# Designing a minibinder against a DUF6310 protein

The target is a DUF6310 domain-containing protein from Cystobacterineae.

Target sequence: MNGKNFDALQLATRTLWEVKTDNFDTYSPFLRKQAVENQLPGLLYERELARACGFDFKVGVRSAAHKAALIARDDSLDVVVMDWC

Starting binder: HLSIDERARRVLAAVAIDKSSPASAQLVVDAVASLSLAELRRFAEVASSTKGFGGELDSDGIFHFAAIDSDGRIPMAVERRGDRVTARLYDHQ

Structure prediction before any mutation:
């Protein structure tokens, strides 16, 4: 990935991961908006980079509220709540 | 004699050095504690238009500020309600 790092690679599924570790549930509405607005453009860019190399792209988050907020802005983003961590 | 916009930009530049430090939080607290509502509005506007920050003076007169890191997380936030200014540092690890 030319000049862009991803958080994890799953070779068996050809999937690249970006993980957002925010304690999103502790954010006020103002902070939730700021976090999502600032995270989304980079996530969409990384997804396009992953797709160009023939990989699927997933976003890992810590809470359902964070997932819902990202999907509300772009419902095509594949977001997974990492409750097994 | 500096405009509020220039004062805000200087505070943000200093905060940008270390957005998660208590000293950076204190710089914002000190900067906004004595401002009028009009000045708070200008400070919020400068923050909202500066990469790595967010700001808002809402319809209830509450000032909101966030420092935002390169991963889109929020290491520090400041809020002013009337004469009370509070800061919060977030540990995202």
């Amino acid at each position: 990935m030319n000049g862009k790092n991803f958080d994890a690679l799953q070779l068996a599924t050809r999937t690249l991961w970006e993980v957002k570790t925010d304690n999103f549930d502790t954010y006020s509405p103002f902070l939730r908006k700021q976090a999502v607005e600032n995270q989304l453009p980079g996530l969409l860019y990384e997804r396009e980079l992953a797709r160009a190399c023939g990989f699927d792209f997933k976003v890992g988050v810590r809470s359902a509220a964070h997932k819902a907020a990202l999907i509300a802005r772009d419902d095509s983003l594949d977001v997974v709540v990492m409750d097994w961590c | 004699h500096l405009s509020i916009d220039e004062r805000a930009r200087r505070v943000l530049a200093a905060v940008a050095i270390d957005k998660s430090s208590p000293a950076s939080a204190q710089l914002v607290v000190d900067a906004v504690a004595s401002l009028s509502l009009a000045e708070l509005r200008r400070f919020a506007e400068v923050a909202s238009s500066t990469k790595g920050f967010g700001g808002e003076l809402d319809s209830d007169g509450i000032f909101h500020f966030a420092a935002i890191d390169s991963d889109g997380r929020i290491p520090m936030a400041v809020e002013r309600r009337g004469d009370r200014v509070t800061a919060r540092l977030y540990d995202h690890q």

All structures and binding outcomes here are computed, not measured.

## 1. Position 73

Serine in place of the binder's Arg73 is predicted to improve binding. The arginine hydrogen-bonds to target Thr21, whereas serine finds no lasting partner at this loop position, and binder His92 stops resting against target Tyr27. These losses do not explain the gain. The candidate becomes the working design.

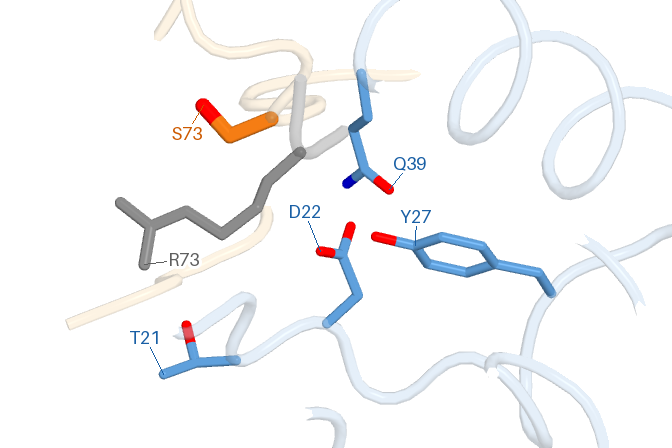
Serine (orange) in place of Arg73 (gray), with target Thr21, Asp22, Tyr27 and Gln39 in blue. Throughout, dashed lines are the polar contacts of just the one model drawn; the description keeps to bonds found in a majority of the models.

## 2. Positions 72 and 74

With glutamine in place of Gly72 and glycine in place of Ile74, predicted binding is about as strong as in the working design. Ile74 lies against target Tyr27, Leu31 and Ala35, but neither new loop residue holds a contact. The binder shifts and brings its Pro75 onto target Tyr27 and Leu31, which may compensate. Neither substitution is kept.

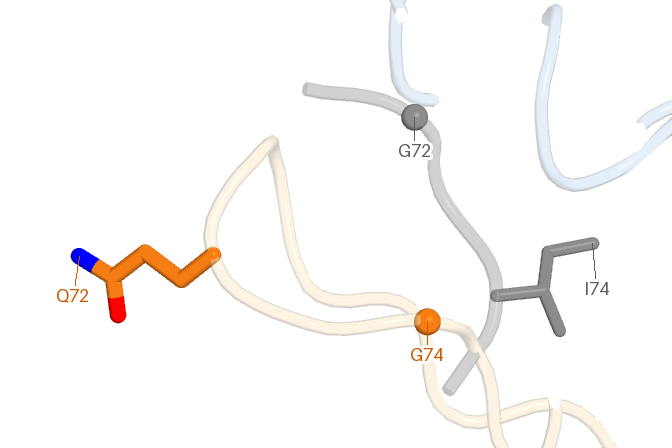
Glutamine in place of Gly72 and glycine in place of Ile74, with the old binder overlaid on the new pose.

## 3. Positions 55 and 74

Once valine stands in place of both Gly55 and Ile74, the binder is predicted to hold the target more loosely. Strand position 55 only grazes target Phe30 either way. Val74 retains target Tyr27 and Leu31 but loses Ala35. That loss may outweigh new hydrogen bonds to target Asn23 and Tyr27, although neither substitution is tested alone. Both are dropped.

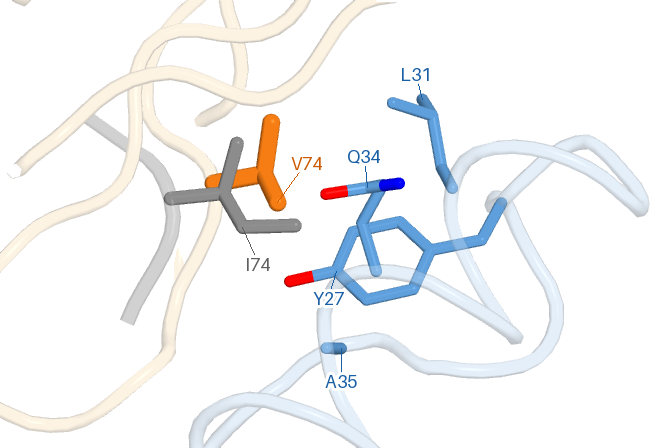
Valine in place of Ile74, with target Tyr27, Leu31, Gln34 and Ala35.

## 4. Positions 71 and 92

Next to the working design, the candidate with glutamate in place of Asp71 and asparagine in place of His92 is predicted to bind better. Glu71 keeps a backbone hydrogen bond to target Lys20, and its longer side chain adds a salt bridge to that lysine, despite the like charge of target Glu18 nearby.

In another loop, Asn92 preserves a backbone hydrogen bond to target Thr21, settles against Asp22, and hydrogen-bonds to the target's Asn23 backbone and Tyr27. Binder Ser73 also gains a hydrogen bond to target Asp22. This richer polar network plausibly explains the gain, though the credit cannot be divided. Both substitutions are carried forward.

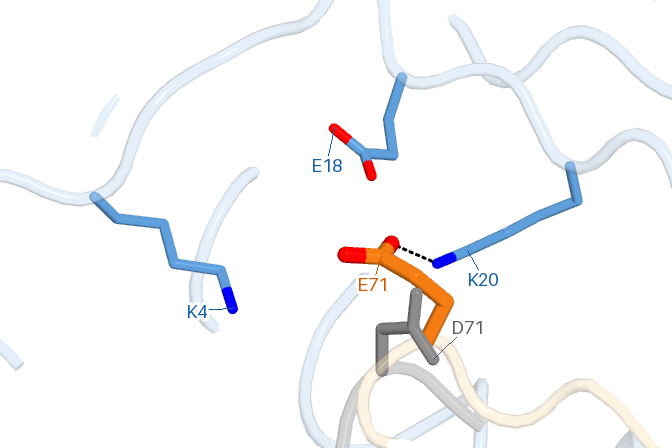
Glutamate in place of Asp71, with target Lys4, Glu18 and Lys20.

## 5. Positions 24 and 57

The candidate with alanine in place of Ser24 and glutamine in place of Leu57 is modelled as an about equally effective binder. Neither helix position 24 nor strand position 57 engages the target, before or after. The working design stands.

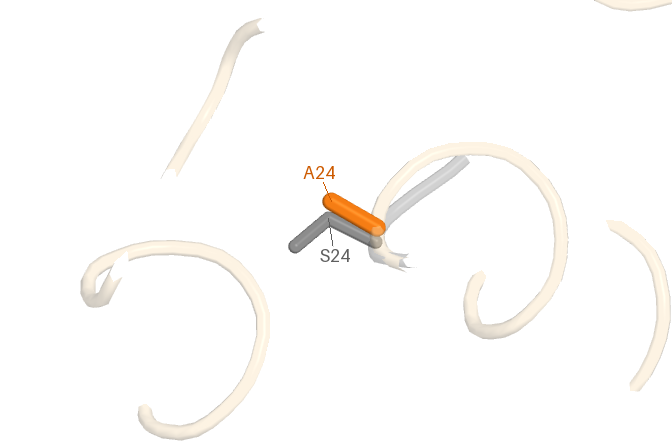
Alanine in place of the binder's Ser24.

## 6. Positions 53 and 92

The predicted effect of isoleucine in place of Phe53 and arginine in place of Asn92 is detrimental. Strand position 53 loses a glancing contact with target Gln34, and Arg92 gives up the network with target Thr21, Asp22, Asn23 and Tyr27. Arginine may be too long for that site, but its effect is not isolated. Neither substitution is kept.

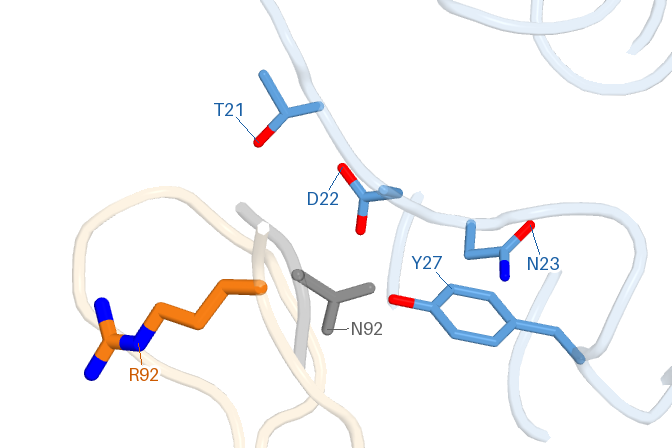
Arginine in place of Asn92, with target Thr21, Asp22, Asn23 and Tyr27.

## 7. Position 70

Aspartate in place of Ser70 makes little difference to predicted binding. Although this loop position adjoins binder Glu71, neither side chain makes a persistent target contact. Ser70 stays.

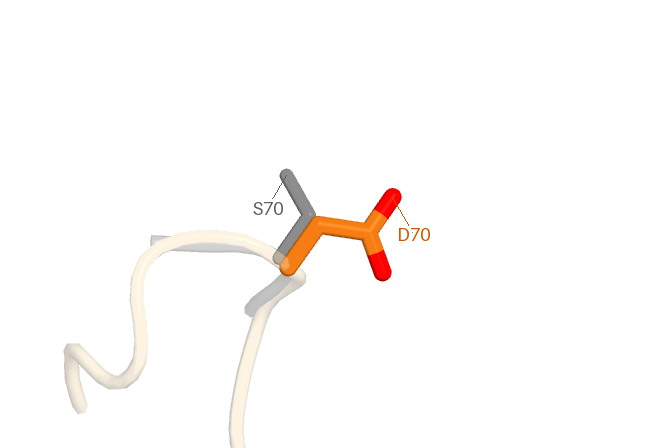
Aspartate in place of the binder's Ser70.

## 8. Position 38

With aspartate in place of Ala38, computed binding roughly matches that of the working design. This binder helix position has no regular partner on the target, so the added charge probably goes unfelt. Ala38 is retained.

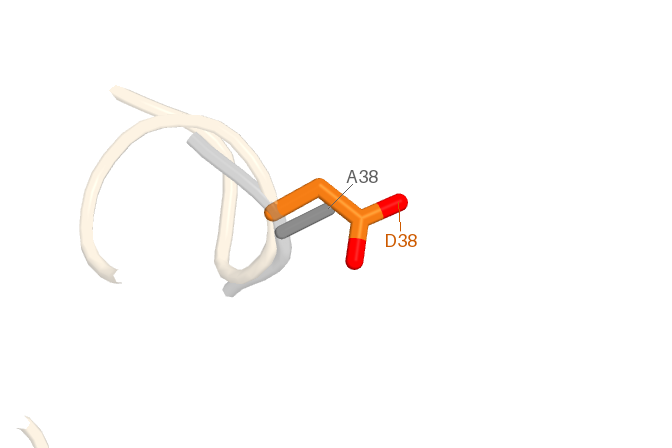
Aspartate in place of the binder's Ala38.

## 9. Position 72

Once glutamine alone is put in place of Gly72, the binder is predicted to bind far more loosely. The backbone hydrogen bond to target Gln39 survives, and the new side chain leans on target Asn38 and Gln39, but binder Glu71 loses its salt bridge to target Lys20. A side chain here may disturb the loop. Candidate 2 perhaps tolerates glutamine because it adopts another pose and has no such bridge to lose. Gly72 stays.

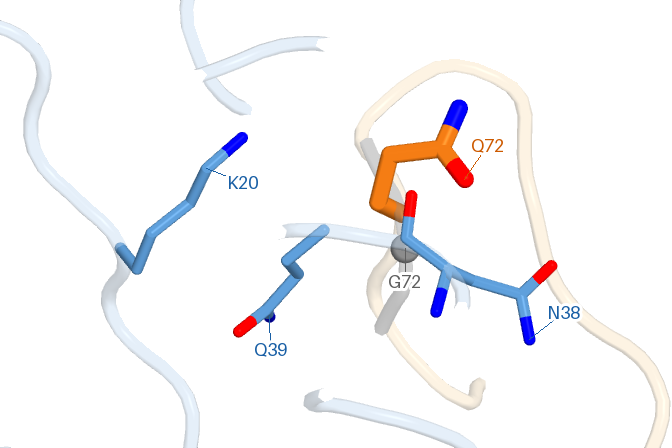
Glutamine in place of Gly72, with target Lys20, Asn38 and Gln39.

## 10. Positions 74 and 88

Threonine in place of Ile74, with lysine in place of Arg88, gives a far weaker predicted binder. In the working design, Ile74 sits against target Tyr27 and Ala35, while strand residue Arg88 merely brushes target Thr26. The candidate cannot be placed reliably on the target, so its contacts offer no explanation. Both substitutions are discarded.

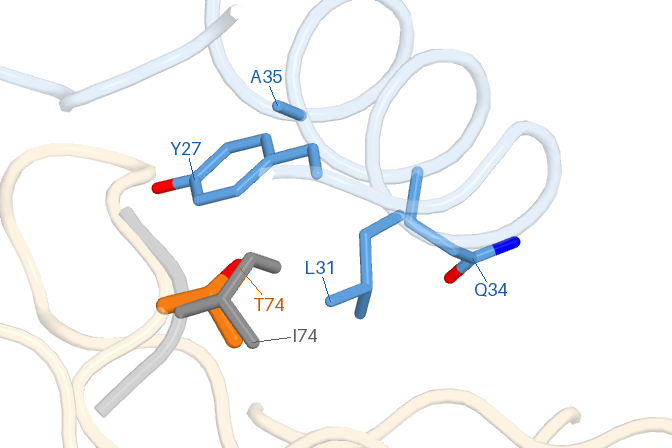
Threonine in place of Ile74, with target Tyr27, Leu31, Gln34 and Ala35.

## 11. Position 72

Compared with the working design, the candidate with serine in place of Gly72 is predicted to bind far worse. Serine touches target Asn38 and Gln39 and adds a hydrogen bond to the Asn38 backbone, yet the salt bridge from binder Glu71 to target Lys20 again disappears. Even a small side chain seems to cost this loop more than its contacts return. Glycine remains.

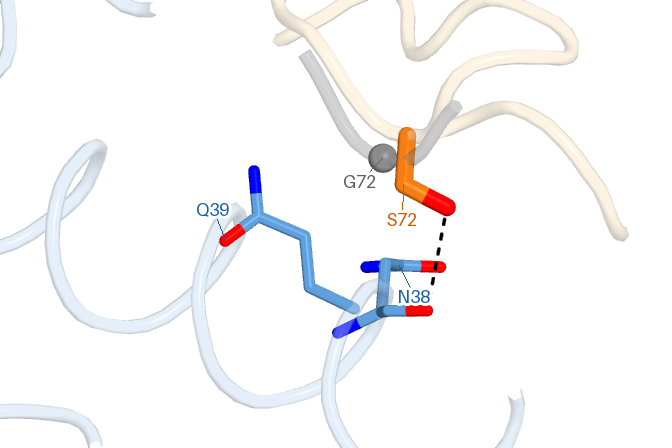
Serine in place of Gly72, with target Asn38 and Gln39.

## 12. Position 56

The effect of methionine in place of Glu56 on predicted binding is essentially neutral. Both side chains reach from the first strand to target Phe30, so greater hydrophobicity alone appears to add little. The working design is unchanged.

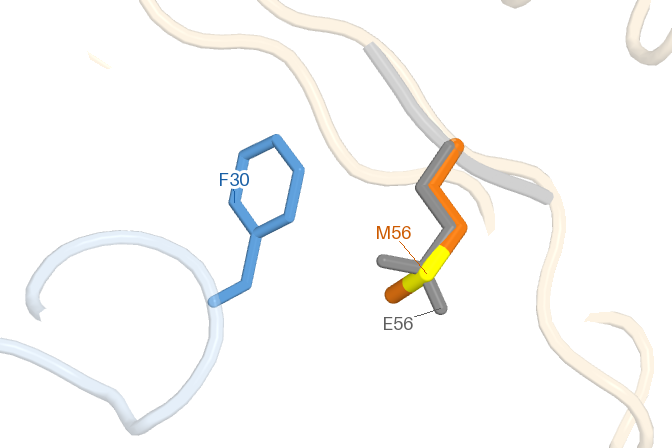
Methionine in place of Glu56, with target Phe30.

## 13. Position 68

Tyrosine in place of Ile68 makes predicted binding far worse. The loop isoleucine fits against target Gln34 and Asn38, whereas the candidate has no dependable modelled position. The aromatic ring may be too bulky here. Ile68 stays.

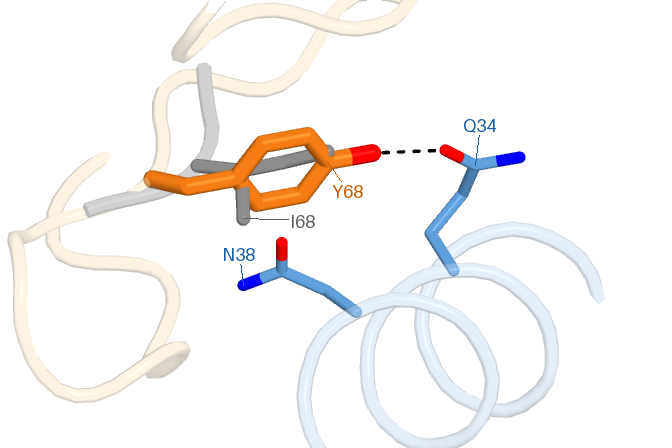
Tyrosine in place of Ile68, with target Gln34 and Asn38.

## 14. Positions 22 and 56

With glutamate in place of Pro22 and threonine in place of Glu56, predicted binding is stronger than in the working design. Binder helix position 22 forms no lasting target contact either way, and Thr56 meets target Phe30 as glutamate does. The contacts therefore leave the gain unexplained. Beta-branched threonine may suit the strand, but either substitution could be responsible. Both join the working design.

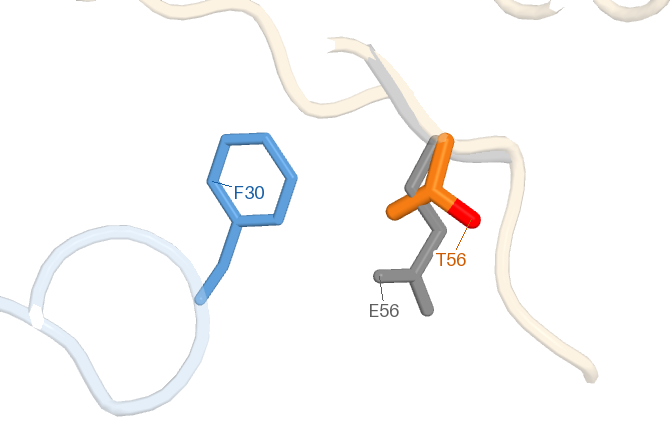
Threonine in place of Glu56, with target Phe30.

## 15. Position 74

Once threonine alone stands in place of Ile74, the binder is expected to bind far more loosely. Isoleucine covers target Tyr27, Leu31 and Ala35, and with threonine no trustworthy complex emerges. A smaller side chain bearing a hydroxyl probably suits this hydrophobic patch poorly, which could also account for candidate 10. Ile74 is retained.

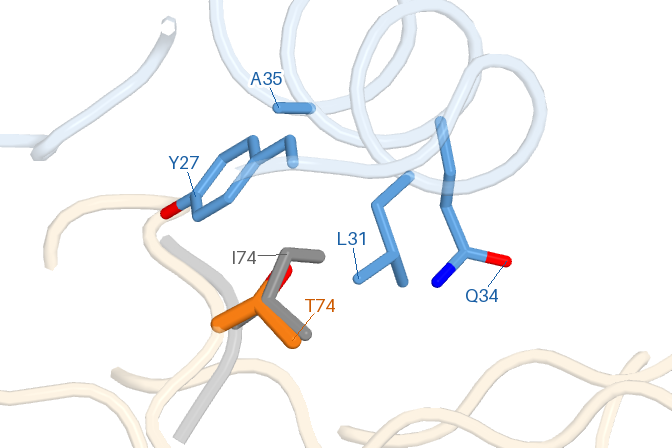
Threonine in place of Ile74, with target Tyr27, Leu31, Gln34 and Ala35.

## 16. Position 66

Proline in place of Ala66 yields a much weaker predicted binder. This strand position loses target Phe30 and the pose shifts, separating binder Ile68 from target Gln34, breaking Gly72's hydrogen bond to target Gln39, and ending Ile74's packing against target Tyr27. Proline lacks a backbone amide hydrogen and may distort the strand. Ala66 stays.

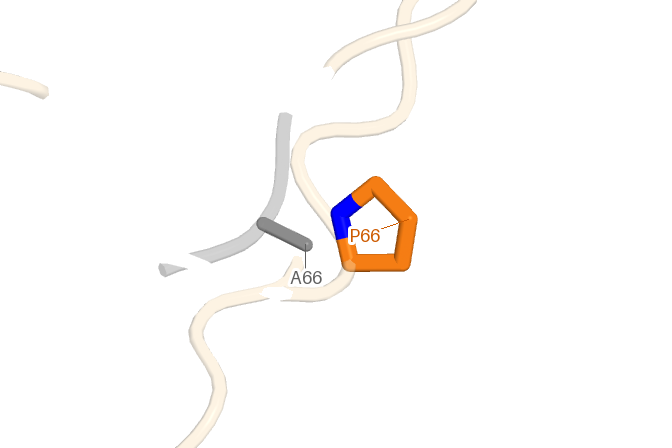
Proline in place of Ala66, with the old binder overlaid on the new pose.

## 17. Positions 77 and 90

The predicted effect of leucine in place of Ala77 and phenylalanine in place of Tyr90 is severely detrimental. In the working design, strand residue Ala77 touches target Leu31, and loop residue Tyr90 meets target Tyr27 and Leu31. The candidate's placement is uncertain, so crowding by leucine and loss of the tyrosine hydroxyl are only possible causes. Neither substitution is kept.

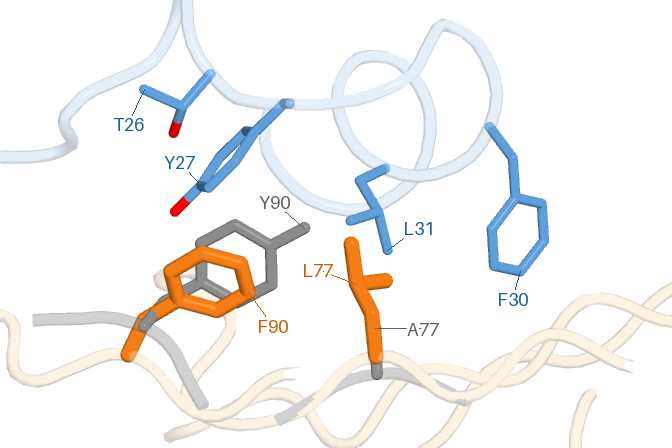
Leucine in place of Ala77 and phenylalanine in place of Tyr90, overlaid on the earlier pose with target Thr26, Tyr27, Phe30 and Leu31.

## What the target wants from a binder

Candidate 14 is the best overall, with a confidently modelled interface and far better predicted binding than the start. It carries the new residues Glu22, Thr56, Glu71, Ser73 and Asn92.

Final binder: HLSIDERARRVLAAVAIDKSSEASAQLVVDAVASLSLAELRRFAEVASSTKGFGGTLDSDGIFHFAAIDSEGSIPMAVERRGDRVTARLYDNQ

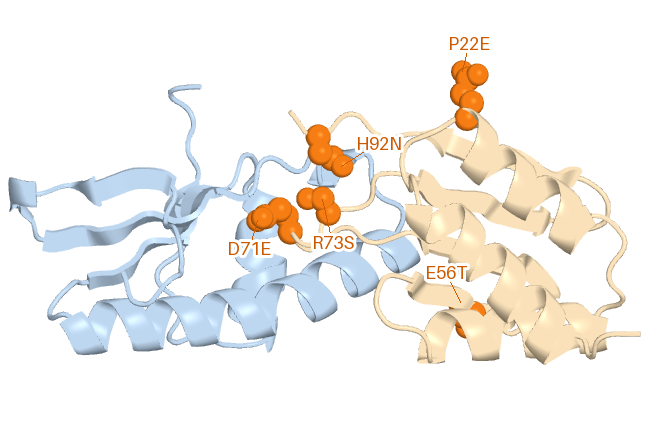
The final complex, with the target pale blue, the binder pale orange and the substituted side chains as orange spheres.

The predictions favor close packing over the target's Tyr27, Phe30, Leu31 and Ala35. In this pose, binder position 74 calls for a hydrophobic side chain of isoleucine's size, accompanied by small Ala77 and aromatic Tyr90. Binder Thr56, His64 and Ala66 meet target Phe30, with position 56 accepting varied chemistry, while aliphatic Ile68 fits against target Gln34 and Asn38.

On the polar side, they favor glutamate at binder position 71, long enough to reach target Lys20, and glycine beside it at 72. Short hydrogen-bonding side chains, Ser73 and Asn92, suit the target loop around Asp22.

They argue against glutamine or serine at 72 in this loop arrangement, threonine at 74, tyrosine at 68 and proline at 66. Valines at 55 and 74, isoleucine at 53 with arginine at 92, and leucine at 77 with phenylalanine at 90 are disfavored as pairs.